Engineer: What surface does this minibinder cover?

Analyst: It covers a largely hydrophobic, proline-rich patch of strands and loops on an MD-2-related lipid-recognition domain-containing protein from ticks (Ixodoidea). Every structure and binding effect discussed here is computed rather than measured.

Engineer: Here is the target sequence: MESRCQLLLAALMLSTVACAVGDWPRCASPDGTIVSFHVDGCKEPDICVLKKGTEANVTIVFKSNVASNGVTVKVHGLIHKVPLPFPLPQSDACQCGVACPIKAGASYTYRGSFPVRPSYPSLSLDVKWELLDDNGNDLTCQLIPIQIES

And here is the starting binder, 74 residues long: NKIKFTKDELKAIVSFRKEVFENRDKYSFEEILDILRVIFSFMSEENKEKFRKKFEEYSKEDEFLEEFYKEVFQ

Predicted structure:
């Protein structure tokens, strides 16, 4: 009787502790709201598996709360929680489908790529993908769990 | 013997110094190696070699640095 109760409690705890079904976590973005975030070949909440020597395409639809003349892209990899800036081929989001200057209350679509260089090590990390306004404040902030593979 | 890093390389090196080196007691040896391998994966082969040569020179006087050299560049 006690062992069956313990098994039920363990099953309930595993069910409640199992990875919650849902979205990838978002970070603070005081100056805008993500409408949708997509990485080609990846599905929330799964780990996004990326192959070396390929590019991952990222699409962000967002609504701005502010006017801004420019929009900057910054990407950091969190390696053992240490933020390392990852190089992008284009850090100016105005050249990535965002019609700058942006206006308060309007929605925009950003389309960028994340090149996975052959030199990158095979590891798991969280990638932080930010779009920033002229004041350096976040319009969007998304965390993406990534596994880099050969 | 000055190394001219790209803007992206400099950002990674500055992040490493600030977040890791100045707080190195918070990290294991293996964690530091993982971070360095990522940083070096951003660097050109020319800049990696220049950095390796300078690091090799300094590592001769320190057993800890010598062990890092073997693990990172060998």
């Amino acid at each position: 009787m006690e062992s069956r109760c313990q098994l039920l409690l363990a099953a309930l705890m595993l069910s409640t502790v199992a990875c919650a079904v849902g979205d990838w976590p978002r970070c603070a973005s005081p100056d805008g709201t993500i409408v949708s975030f997509h990485v080609d070949g990846c599905k929330e909440p799964d780990i996004c598996v990326l192959k070396k020597g390929t590019e991952a395409n990222v699409t962000i639809v967002f609504k701005s709360n502010v006017a801004s003349n420019g929009v900057t892209v910054k990407v950091h990899g969190l390696i053992h929680k240490v933020p390392l800036p990852f190089p992008l081929p284009q850090s100016d989001a105005c050249q990535c489908g965002v019609a700058c200057p942006i206006k308060a209350g309007a929605s925009y679509t950003y389309r960028g790529s994340f090149p996975v260089r052959p030199s990158y090590p095979s590891l798991s990390l969280d990638v932080k993908w930010e779009l920033l306004d002229d004041n350096g404040n976040d319009l969007t902030c998304q965390l993406i769990p990534i596994q880099i593979e050969s | 013997n000055k190394i001219k890093f790209t803007k992206d390389e400099l950002k990674a090196i500055v992040s490493f110094r600030k977040e890791v080196f100045e707080n190195r007691d918070k990290y294991s040896f293996e964690e530091i190696l993982d971070i360095l391998r990522v940083i070096f994966s951003f660097m050109s082969e020319e800049n990696k070699e220049k950095f390796r040569k300078k690091f090799e020179e300094y590592s001769k006087e320190d057993e800890f640095l010598e062990e890092f050299y073997k693990e990172v560049f060998q």

How do they meet?

Analyst: The binder's first helix runs along target V82, P83, P85 and P87. Its second helix lays I35, V38, I39 and F42 across a patch that includes target I79, L84 and F86, while binder D34 hydrogen-bonds to target H80.

Engineer: What does I to E at binder position 3 do?

Analyst: Predicted affinity is about the same, so the starting design remains the reference, our best so far. Neither side chain at this loop position holds a target contact, although binder F42 loses touch with target F86 in the mutant.

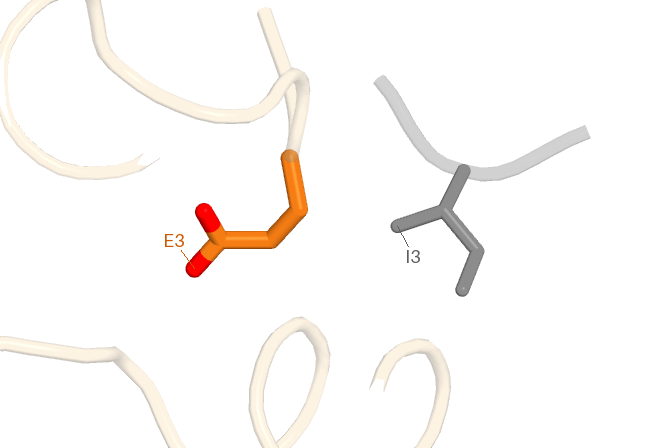
I to E at position 3, with the old binder overlaid on the new pose, the old side chain gray and the new orange; target residues, blue in close-ups, are too distant to appear. In every panel, a dashed line is a polar contact in that particular model; the text counts only contacts that most of the models share.

Engineer: And S to F at position 41?

Analyst: Predicted affinity falls, so serine stays. In helix 2, it rests against target S119 and Y120 and makes a backbone hydrogen bond with S119. The mutant cannot be placed reliably on the target, perhaps because the ring needs too much room.

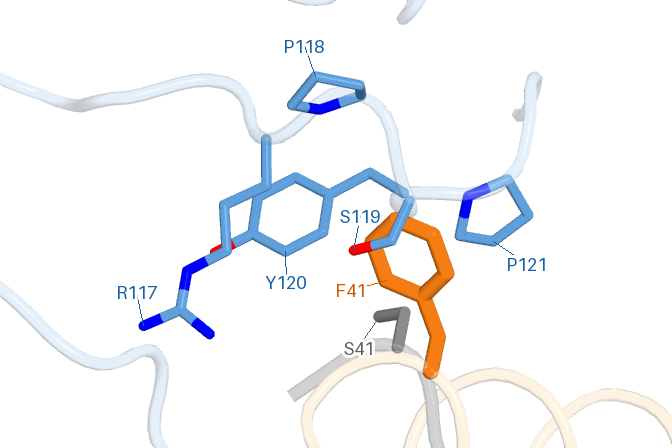
S to F at position 41, overlaid on the earlier pose beside target R117 through P121.

Engineer: What about E to L at position 31?

Analyst: That is predicted to be harmful and is not kept. The helix 2 glutamate lies against target H80, whereas the mutant's binding position is uncertain. This spot may prefer a polar side chain.

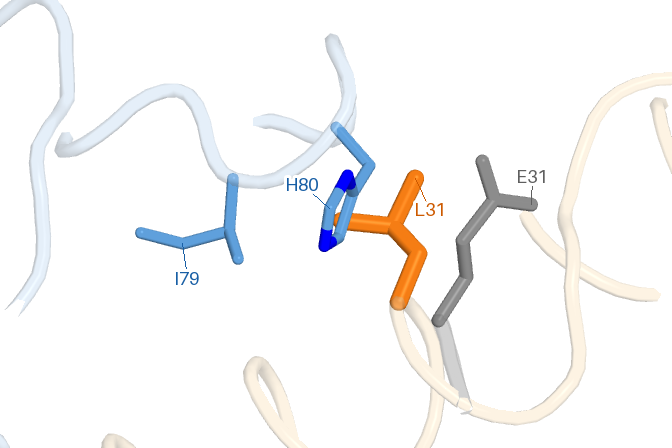
E to L at position 31, overlaid on the earlier pose near target I79 and H80.

Engineer: How does D to L at position 8 fare?

Analyst: Predicted affinity rises, and this mutant becomes the reference. Aspartate in helix 1 touches only target P87, while leucine reaches P85 too, and their nonpolar rings plausibly suit it better than a charge. Elsewhere, binder A12 meets target P85, binder S15 hydrogen-bonds to the backbone of target P83, and binder D34 reaches target L123. Binder F42, however, loses target F86 and Y120.

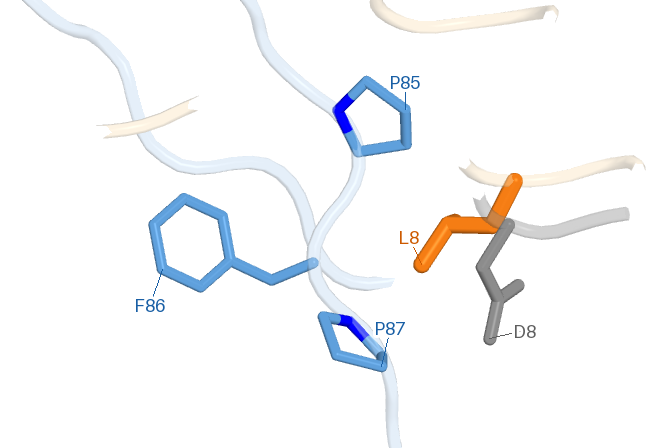
D to L at position 8, with target P85, F86 and P87.

Engineer: What happens with F to G at position 42?

Analyst: The modelled interface deteriorates, so phenylalanine stays. Its ring, at the end of helix 2, covers target P87, and the mutant has no dependable placement. Glycine removes that nonpolar surface and may also loosen the helix.

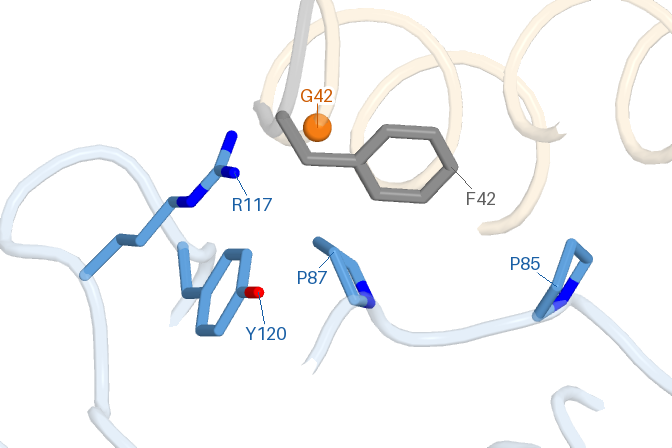
F to G at position 42, with target P85, P87, R117 and Y120.

Engineer: And S to T at position 15?

Analyst: Predicted affinity increases, and threonine is carried forward. The helix 1 serine hydrogen-bonds to the backbone of target P83, whereas threonine only grazes V82, P83 and L84, and binder E19 loses target V82. The added methyl might suit these nonpolar neighbours, but the contacts do not explain the gain.

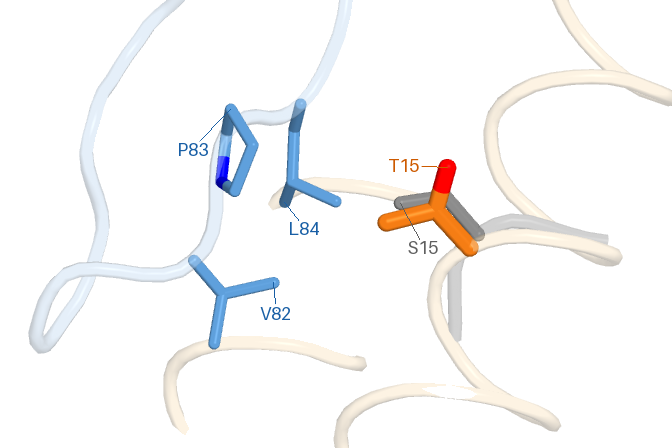
S to T at position 15, with target V82, P83 and L84.

Engineer: What does L to E at position 8 do?

Analyst: Predicted affinity decreases, so leucine remains. In the reference it spans target P85, F86 and P87, while glutamate keeps only P87. That resembles the original aspartate and suggests that acids fit this patch poorly.

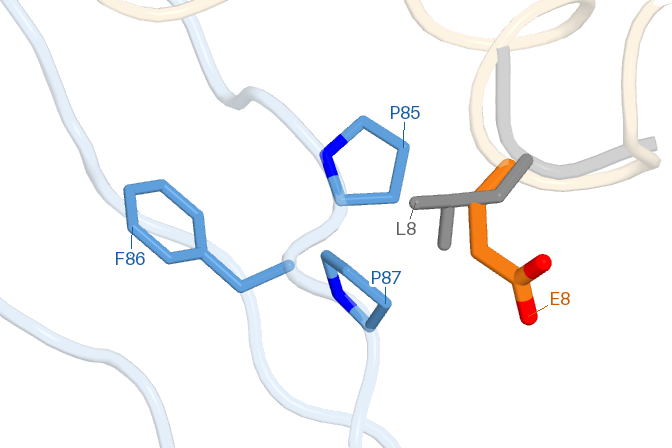
L to E at position 8, with target P85, F86 and P87.

Engineer: How about E to Q at position 31?

Analyst: It is predicted to be harmless, with no clear gain, so the reference stands. Glutamine leans on target H80 as glutamate does, although binder D34 loses its packing against target H80 and L123. The charge at position 31 appears dispensable.

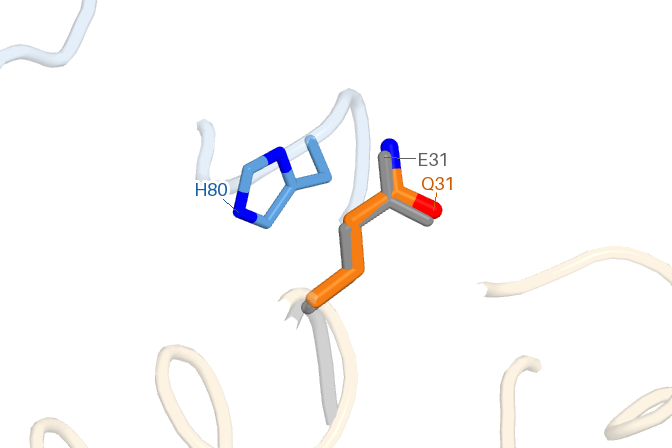
E to Q at position 31, with target H80.

Engineer: What about two mutations together, K to E at position 11 and F to L at position 42?

Analyst: The modelled interface improves, and both enter the reference. Lysine in helix 1 sits near the like charge of target K74, whereas glutamate hydrogen-bonds to target H76 and touches P85. At position 42, leucine trades target P87 for F86 and Y120 and makes a backbone hydrogen bond with R117. Binder S41 also gains a backbone bond with that arginine, while binder I35 loses target L84. Reduced repulsion and a better nonpolar fit are both plausible, but neither mutation can be credited alone.

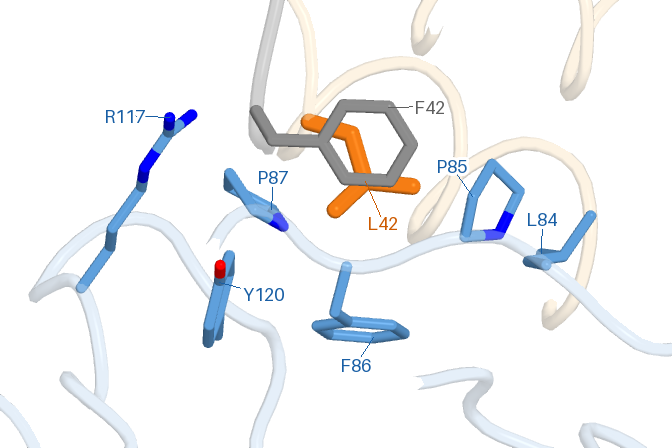
F to L at position 42, with target L84 through P87, R117 and Y120.

Engineer: And A to V at position 12?

Analyst: Predicted affinity falls, and alanine is retained. Both helix 1 side chains rest on target P85, so the contacts offer no explanation. Branched valine may crowd the site, and it generally suits a helix less well.

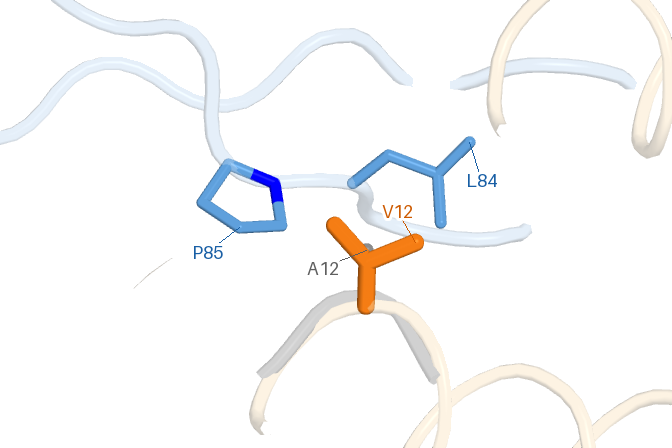
A to V at position 12, with target L84 and P85.

Engineer: How does E to L at position 31 behave in the current reference?

Analyst: It is again predicted to be harmful, so glutamate stays. Leucine still touches target H80, but binder D34 loses both its packing and its hydrogen bond to that histidine. Since glutamine spares the bond, a polar neighbour may help hold it in place.

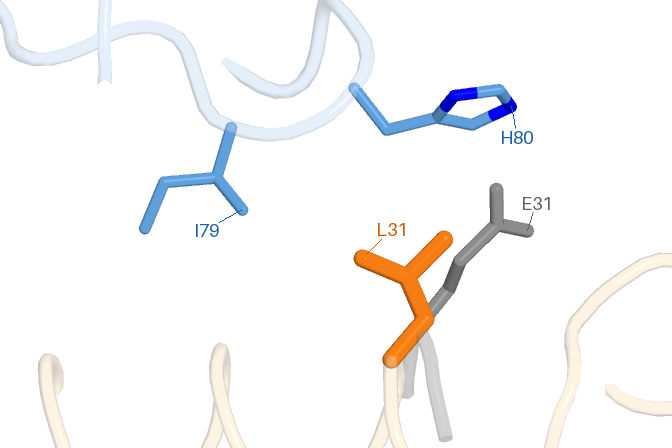
E to L at position 31, with target I79 and H80.

Engineer: What follows from M to W at position 43?

Analyst: Predicted affinity decreases, and the mutant is set aside. The loop methionine just brushes target R117, while tryptophan finds no lasting contact. Binder S41 loses its backbone bond with target R117, and binder L8 loses target F86, suggesting that the bulk shifts how the binder sits.

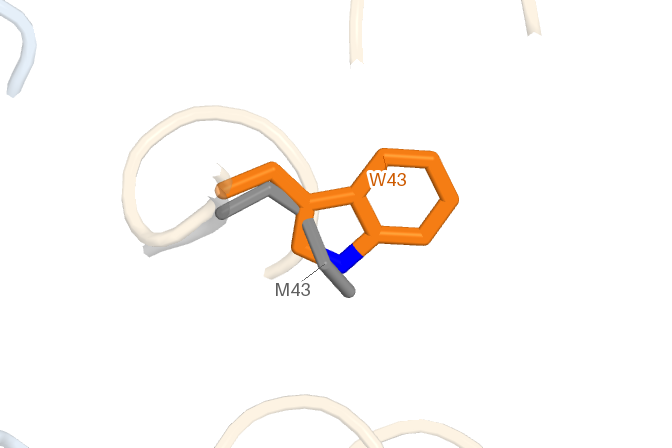
M to W at position 43, with no target residue near enough to show.

Engineer: And L to W at position 8?

Analyst: The modelled interface deteriorates, so leucine is kept. Tryptophan retains target P85 and P87 but misses F86, and binder S41 loses its backbone bond with target R117. Size and shape seem to matter here alongside hydrophobicity.

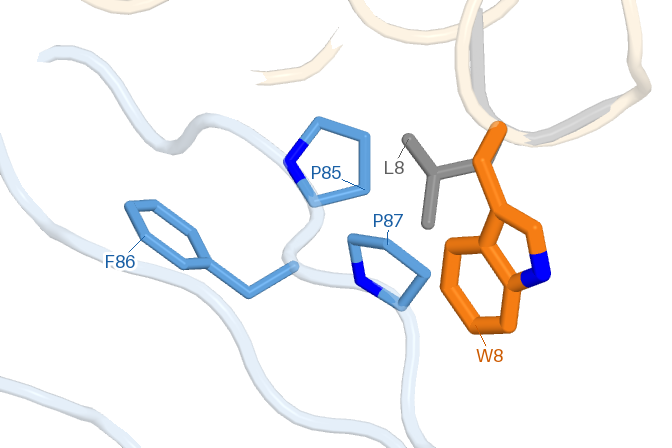
L to W at position 8, with target P85, F86 and P87.

Engineer: What does E to A at position 11 do?

Analyst: Predicted affinity holds about level, and the reference keeps glutamate. Alanine gives up the hydrogen bond to target H76 and only skims P85, which binder A12 also loses. The bond therefore seems to add little. The earlier paired gain may owe more to removing lysine or to leucine at position 42.

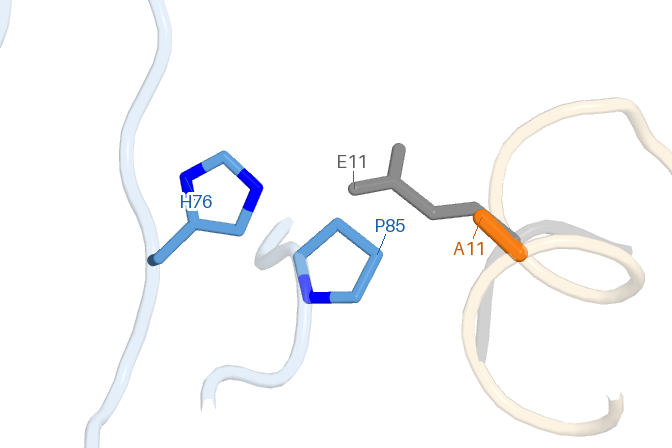
E to A at position 11, with target H76 and P85.

Engineer: How about A to F at position 12 together with I to R at position 35?

Analyst: Predicted affinity falls sharply, and neither is kept. In the reference, alanine touches target P85 and the helix 2 isoleucine touches target I79 and V82. The mutant has no trustworthy bound arrangement. A large ring in a small space, a charge against nonpolar residues, or both could be responsible.

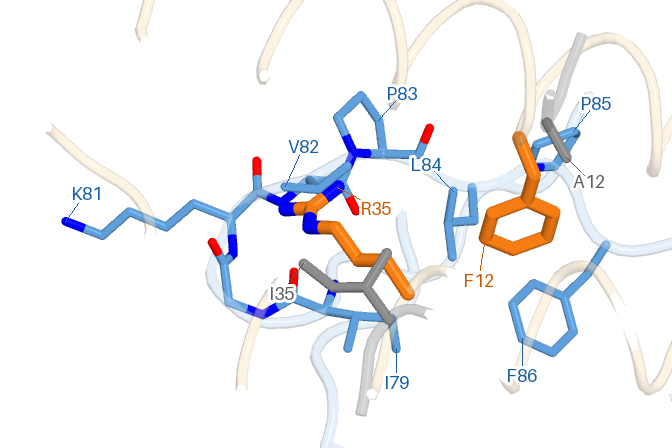
A to F at position 12 and I to R at position 35, overlaid on the earlier pose beside target I79 through F86.

Engineer: And D to Y at position 34?

Analyst: Predicted affinity decreases greatly, so aspartate stays. From helix 2, it hydrogen-bonds to target H80. Tyrosine touches target I79, H80 and L123 and bonds to the backbone of S122 instead, while binder V38 loses target P121 and binder S41 loses its packing on target S119. The new contacts apparently cannot make up for the histidine bond and the disturbed packing.

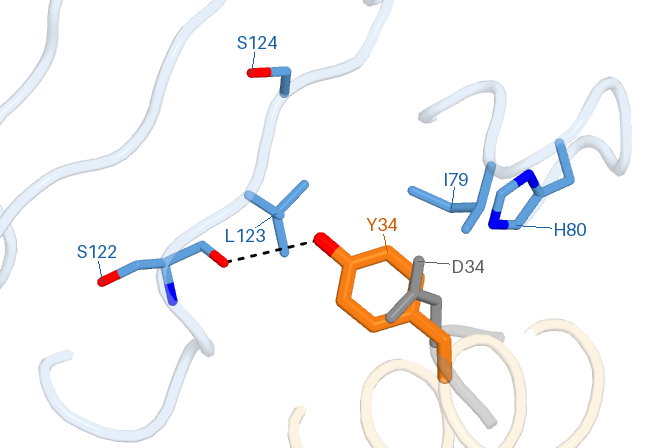
D to Y at position 34, with target I79, H80 and S122 through S124.

Engineer: What does I to E at position 3 do in the current reference?

Analyst: This time it is predicted to be helpful, and it is kept. Neither loop residue has a stable target contact, so the contacts explain neither the gain nor why the same mutation is neutral in the starting design.

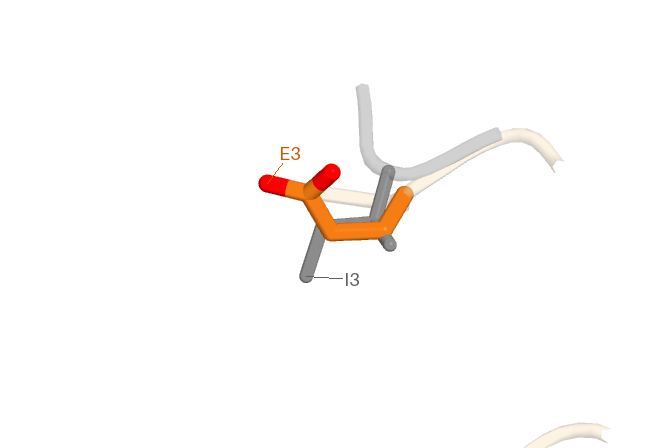
I to E at position 3, with no target residue near enough to show.

Engineer: Which design comes out best overall?

Analyst: That last mutant, with this sequence: NKEKFTKLELEAIVTFRKEVFENRDKYSFEEILDILRVIFSLMSEENKEKFRKKFEEYSKEDEFLEEFYKEVFQ

It carries I to E at position 3, D to L at position 8, K to E at position 11, S to T at position 15 and F to L at position 42. Its predicted affinity is far above that of the start, and its interface is modelled with confidence.

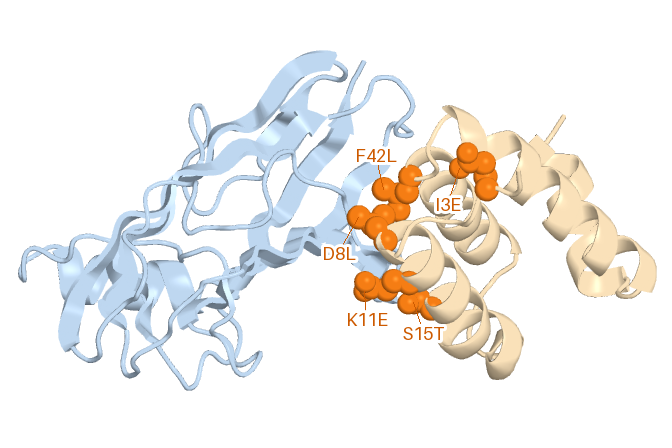
The whole final complex, with the target pale blue, the binder pale orange and side chains that differ from the start as orange spheres.

Engineer: So what does this target want from a binder?

Analyst: The predictions favor a nonpolar centre of moderately sized side chains. Binder I35, V38 and I39 together cover target I79, V82, L84, F86 and P121, though no mutant tests any of them alone. Leucine suits position 8, over target P85 through P87, and appears to suit position 42, against target F86 and Y120. Small residues are favored nearby: alanine at 12, threonine at 15 and serine at 41.

Beside target H80, the predictions favor a hydrogen-bonding aspartate at binder position 34 and a polar glutamate or glutamine at 31. Position 11 accepts glutamate or alanine, while a positive charge there may be unwelcome. They argue against acids at 8, valine at 12, leucine at 31, glycine at 42, phenylalanine at 12 paired with arginine at 35, and large aromatic replacements at 8, 34, 41 or 43.